# Mutating a minibinder against an HK97 gp10 family phage protein

The target is a phage protein of the HK97 gp10 family, from Cyanobium gracile.

Target sequence: MRITSFNSDDLIRRLPKILTDYGKVLDARLKEEIRSVQYPWPGVTVRRNGETVGSPRDIVDTGAFLRSQRRRRINITTIRFEWGGSGGVTYAGYIFQGIPGKSYPPRDWITPALKAEPIAPFFAREWARLAAAGL

Starting binder: DDAEVREAIKTWRAKGPREPDIRLFESGPGRLVLELDVYPVEVEKDPELRELRRKLQTAEEDEAVKIFKEIMRIIVERSQ

All structures and binding outcomes here come from computed predictions of the interface, and none has been measured.

## The binder's strands, first helix and nearby loops

The first mutant combines Glu26Gly and Asp37Trp, and relative to the starting template it is predicted to be a poorer binder. Glu26, on the binder's first strand, only grazes target Gly93, and glycine gives up even that. On the second strand, Trp37 keeps the hydrogen bond that Asp37 makes to target Thr78 and also leans against that residue. The contacts hardly explain the loss. Glycine may destabilize the strand, but the two mutations cannot be separated.

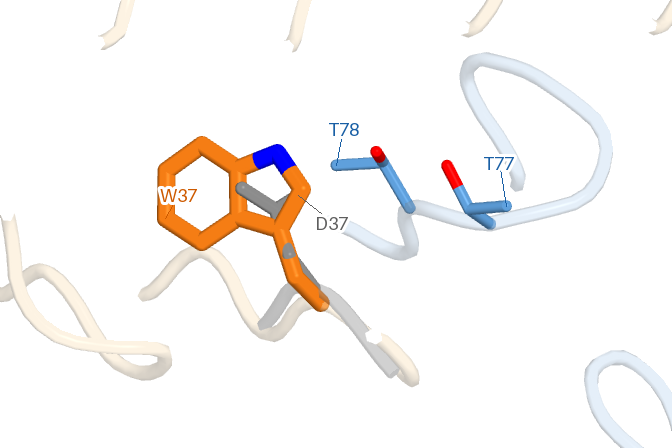
Asp37Trp beside target Thr77 and Thr78, with the old side chain in gray, the new one in orange and target residues in blue. Each close-up shows one of several predicted models, with close polar atoms joined by dashes; some don't hold up in repeat predictions, and the text doesn't count them.

Thr11Ser, in the binder's first helix, is a neutral change in the prediction. Threonine hydrogen-bonds to target Asn75, whereas serine, which keeps the hydroxyl but lacks the methyl, only brushes it. That bond apparently contributes little, and the template stays as it is.

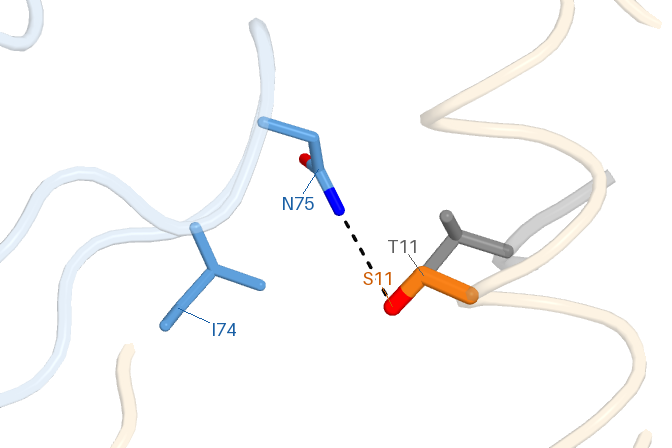
Thr11Ser with target Ile74 and Asn75.

The model suggests that Leu32Phe with Val38Ile leaves affinity about where it was. Binder position 32 lies on the second strand, which pairs with a target strand, and both residues keep the backbone hydrogen bond to target Trp83. Leucine rests against target Trp83, Phe96 and Trp109; the phenyl ring trades the Trp83 side contact for Ala92, Gly93 and Ile110. In the loop after the strand, Ile38 retains valine's backbone bond to target Thr77 and its contacts with Ile119 and Phe123, and also reaches Leu15. The extra contacts bring no net gain, so neither mutation is kept.

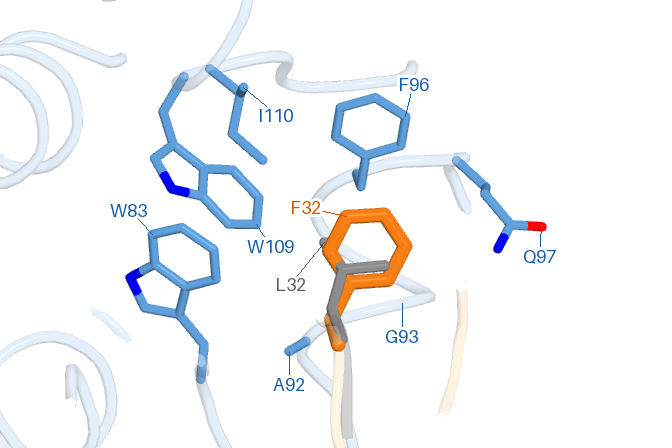
Leu32Phe among target Trp83, Ala92, Gly93, Phe96, Trp109 and Ile110.

Val38Ile paired with Val76Ala also leaves predicted binding about level. This time Ile38 extends toward target Leu19. In the binder's fourth helix, Val76 sits against target Phe123 and Trp127, while alanine meets Phe6, Leu11 and Trp127, with a backbone hydrogen bond to the tryptophan. Either both mutations are neutral or they offset each other. The template is unchanged.

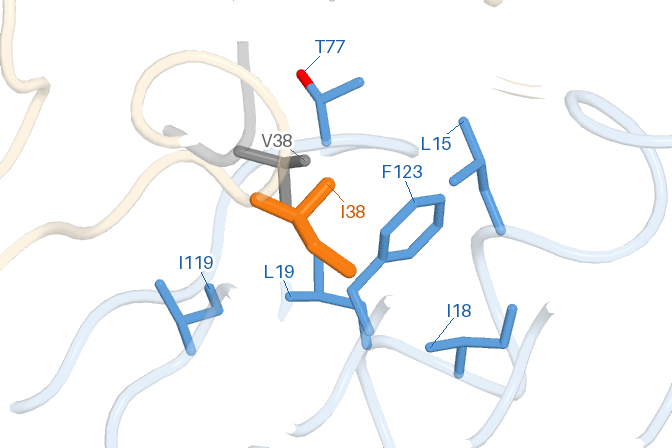
Val38Ile with target Leu15, Leu19, Thr77, Ile119 and Phe123.

If you make Pro29Asn, in the loop between the binder's strands, computed binding stays put. Proline skims target Gly85 and Thr90, and asparagine settles against Gly85. This turn seems not to need proline's rigidity, but the mutation offers no advantage and is left behind.

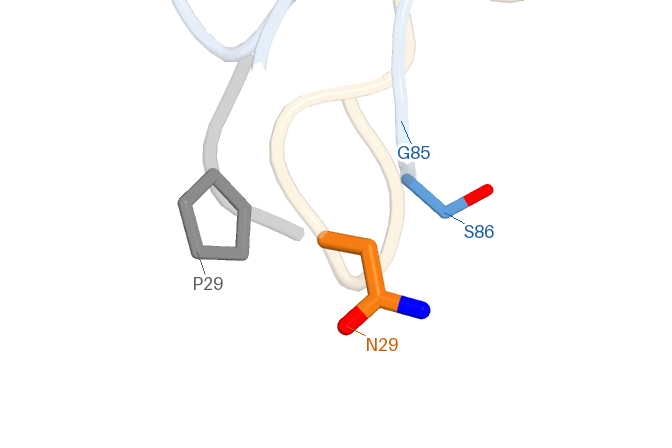
Pro29Asn near target Gly85 and Ser86, with the old binder laid onto the new pose.

## The later helices and the strand's hydrophobic pocket

Relative to the template, Gln57Leu with Arg78Lys makes a weaker predicted binder. These positions, in the binder's third and fourth helices, have no lasting contact with the target before or after. The interface contacts do not explain the result, and the pair is dropped.

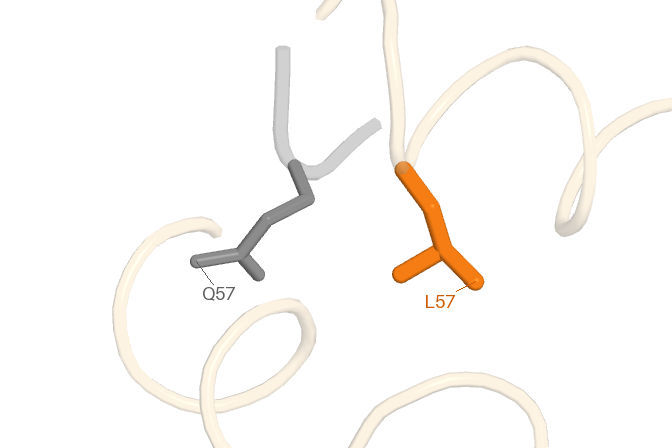
Gln57Leu, with no target residue close enough to be drawn.

Phe68Leu is a predicted setback. From the binder's fourth helix, Phe68 spans target Leu15, Ile76 and Thr77. Leucine keeps the first two and touches Ile12, but loses Thr77, and the pose shifts. Binder Trp12 picks up target Leu15 and Trp127, while binder Glu4, Lys69 and Met72 lose hold of target Ile76, Ser8 and Leu11, respectively. The broad ring probably acts as a spacer that keeps the binder's helices seated, a job leucine is too small to do. Phe68 stays.

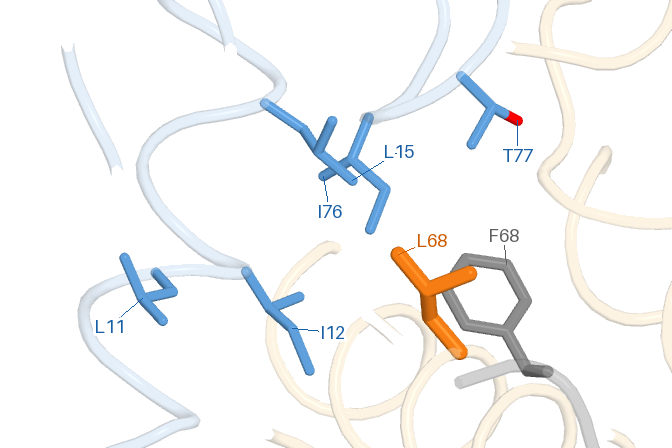
Phe68Leu with target Leu11, Ile12, Leu15, Ile76 and Thr77.

The model suggests that Val76Ala on its own leaves affinity higher than before. The binder residue again gives up target Phe123, keeps Trp127 and gains Phe6 and Leu11. Further off, binder Leu36 moves from target Leu114 to Tyr22 and Leu26, and binder Leu34 takes over Leu114. A smaller side chain with new neighbours suggests that the helix can now nestle closer, and alanine also suits a helix better than β-branched valine does. This mutant becomes the template. In hindsight, Val38Ile may have masked the benefit in the earlier pair.

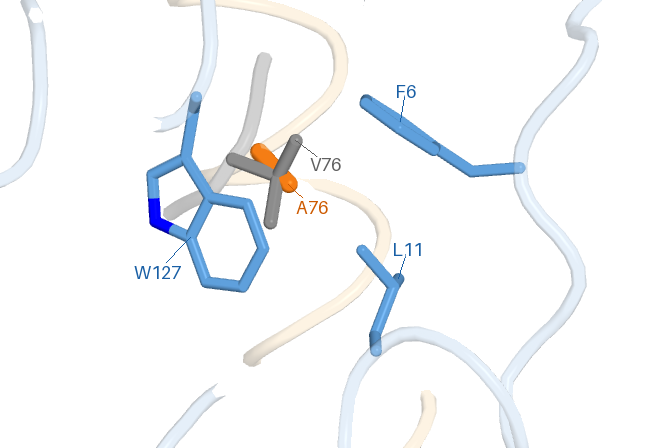
Val76Ala with target Phe6, Leu11 and Trp127, with the old binder laid onto the new pose.

With Leu32Phe and Val41Glu added, predicted binding goes up. Phe32 keeps the backbone bond to target Trp83 and leucine's contacts with Ala92, Phe96 and Trp109, exchanging the Trp83 side contact for Gly93 and Ile110. Position 41, in the binder's second helix, stays clear of the target as either residue. A flat ring filling an aromatic pocket is the more visible explanation, but neither mutation is tested alone, and glutamate could help through the binder's own surface or fold. Both join Ala76 in the template.

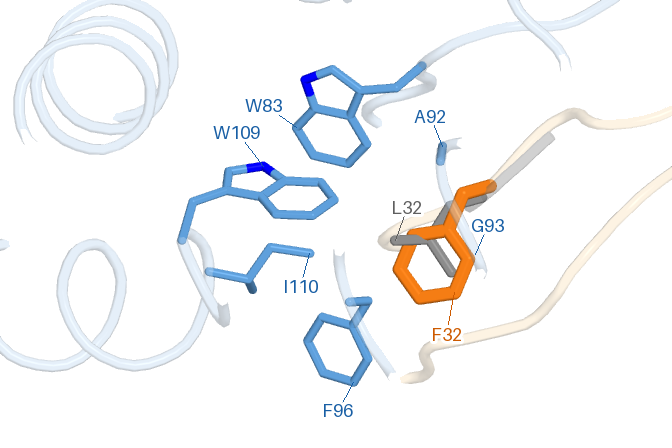
Leu32Phe in the pocket of target Trp83, Ala92, Gly93, Phe96, Trp109 and Ile110.

## The loop after the second strand, and the flanking helices

If you make Val38Ile and Ile75Ala on this template, predicted binding falls sharply. Ile38 keeps target Thr77 and Phe123 but swaps Ile119 for Leu15. Position 75, in the binder's fourth helix, makes no sustained target contact in either form. Trimming it might hollow out the binder's own packing, though its share of the loss is unknown. The pair is not kept.

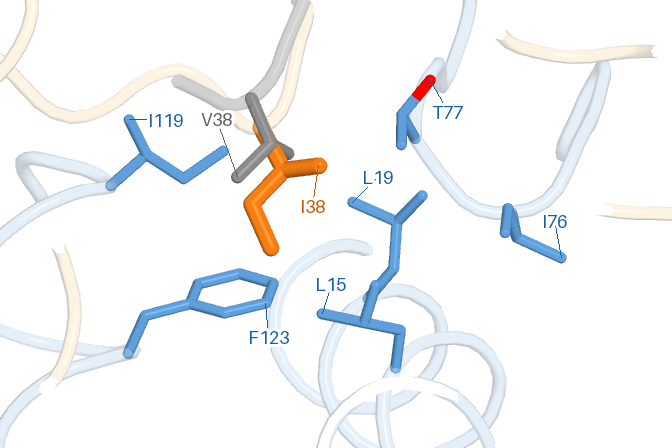
Val38Ile with target Leu15, Leu19, Thr77, Ile119 and Phe123.

Val38Ile with Leu56Ile likewise makes a much poorer binder than the template in the model. Here Ile38 leaves target Ile119 and Phe123 for Leu15 and Leu19, and nearby binder Leu36 loses target Leu26 and Phe81 while gaining Tyr22 and Leu114. Position 56, in the binder's third helix, is away from the target throughout. The end of the strand appears to sit differently, but either mutation could be responsible, and neither is carried forward.

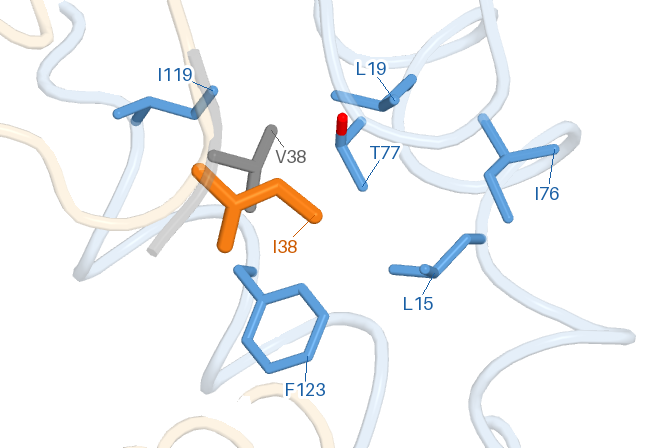
Val38Ile among target Leu15, Leu19, Ile76, Thr77, Ile119 and Phe123.

Trp12Tyr with Glu77Ser amounts to a large predicted setback. Trp12, in the binder's first helix, hydrogen-bonds to target Thr77, and tyrosine makes no dependable contact in its place. Binder Glu77 has only a glancing contact with target Phe6, which serine loses. Binder Phe68 also comes away from target Ile76. Losing the tryptophan is a plausible cause, although serine is a poorer helix former than glutamate and may contribute. The template stands.

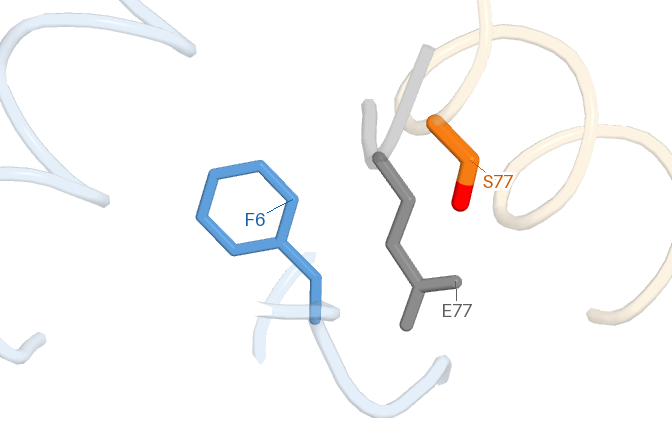
Glu77Ser near target Phe6.

The model suggests that Phe32Val with Ser79Phe leaves affinity far lower than before. Val32 keeps the backbone pairing and rests against target Trp83, but no longer reaches Gly93 or Ile110. Near the end of the binder's fourth helix, Ser79 fits against target Ala124 and Trp127, whereas phenylalanine just skims Ala124. The mutant may underfill one site and overcrowd the other, but the blame cannot be divided. Phe32 and Ser79 remain.

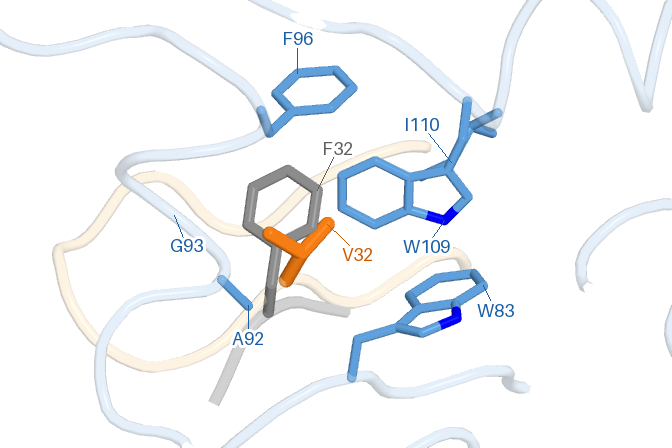
Phe32Val among target Trp83, Ala92, Gly93, Phe96, Trp109 and Ile110.

With Val38Ile alone, predicted binding goes down. Isoleucine makes the same contacts as valine, with target Thr77, Ile119 and Phe123, backbone bond included. Elsewhere, binder Leu36 loses target Leu26, and binder Met72 gains target Leu11. The extra carbon probably nudges the strand in a site that valine already fills. Val38 stays, and this result fits the idea that isoleucine offset useful partners in the earlier neutral pairs, although those had a different template.

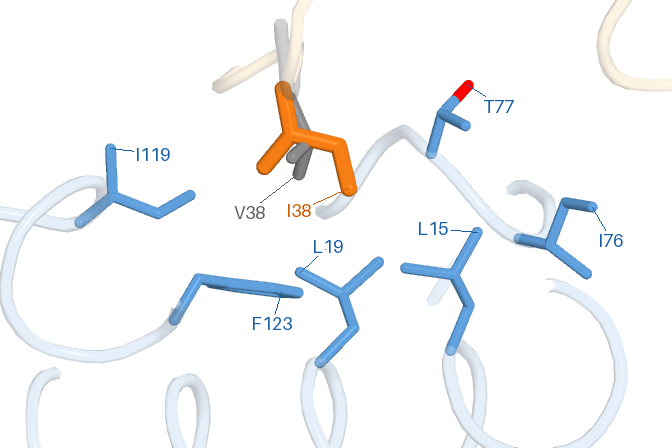
Val38Ile beside target Leu15, Leu19, Thr77, Ile119 and Phe123.

If you make Val38Ala together with Ala76Met, computed binding drops steeply. Ala38 keeps target Thr77 and Phe123 but falls short of Ile119. Met76 keeps target Leu11 and Trp127 but loses Phe6. This is consistent with position 38 needing valine's bulk and position 76 needing to be small, though the pair proves neither separately. It is set aside.

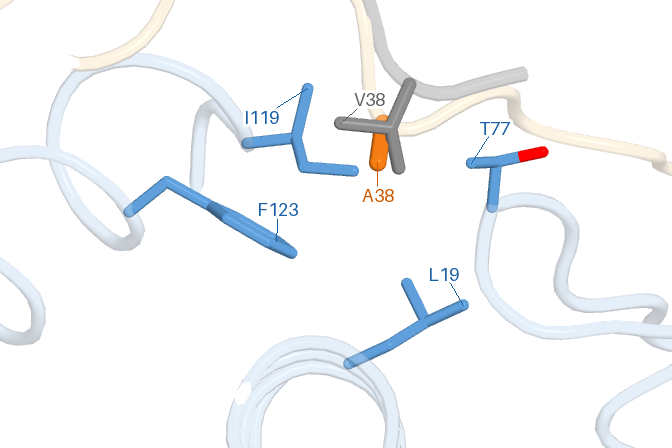
Val38Ala with target Leu19, Thr77, Ile119 and Phe123.

Relative to the template, Glu42Ile is predicted to make a far poorer binder. Glu42, in the binder's second helix, only grazes target Ala120, and isoleucine does not engage the target. Binder Leu36 shifts from target Leu26 to Leu114. These small changes do not account for so large a loss. A branched, nonpolar side chain may disturb this helix, and the template keeps its glutamate.

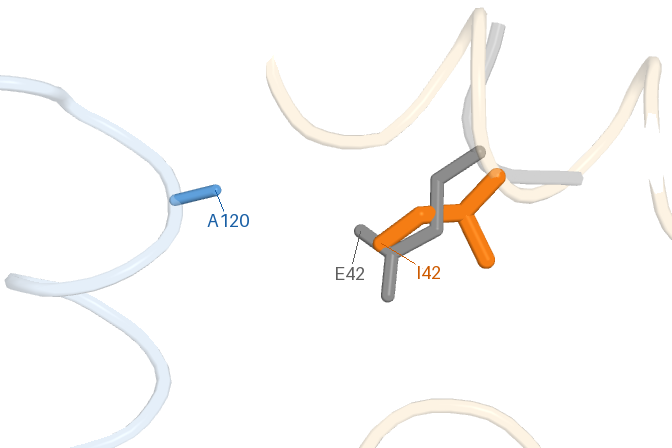
Glu42Ile near target Ala120.

## The resulting design and what the target wants

The best design carries Leu32Phe, Val41Glu and Val76Ala. It is predicted to bind far better than the starting binder, and its interface is modelled with confidence.

Final binder: DDAEVREAIKTWRAKGPREPDIRLFESGPGRFVLELDVYPEEVEKDPELRELRRKLQTAEEDEAVKIFKEIMRIIAERSQ

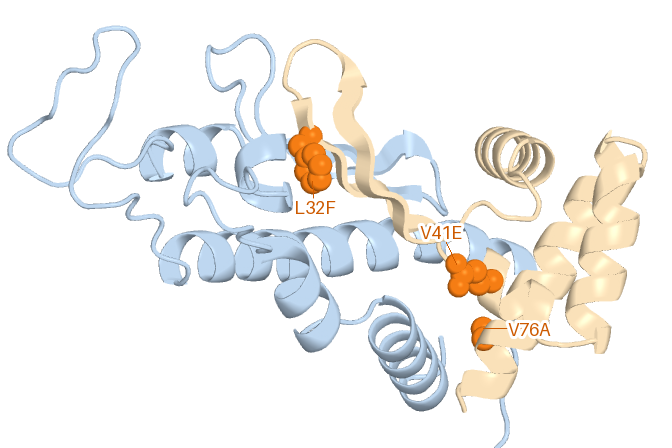
The whole final complex, with the target in pale blue, the binder in pale orange and the side chains that differ from the start as orange spheres.

The predictions favor a binder that pairs a strand with the target, through backbone hydrogen bonds from binder positions 32, 34, 36 and 38 to target Trp83, Phe81, Ile79 and Thr77. Those positions carry hydrophobic side chains: phenylalanine at 32 beside target Phe96 and Trp109 (favored together with Glu41), leucines at 34 and 36, and valine at 38 against target Ile119 and Phe123. Between them, binder Glu35 and Asp37 meet target Arg80 and Thr78, though their value is not tested in isolation.

On the binder's fourth helix, the predictions favor an aromatic ring at 68 and alanine at 76, where the helix approaches target Phe6, Leu11 and Trp127. Small Ser79 and the first helix's Trp12 look worth keeping, on the weaker evidence of paired mutations. Positions 11 and 29 tolerate the polar replacements tried.

The predictions argue against isoleucine at 38 or 42, leucine at 68 and, less certainly, bulk at 76 or 79. They also give no reason to treat positions away from the target as free, or to prefer a side chain merely because it touches more of the target.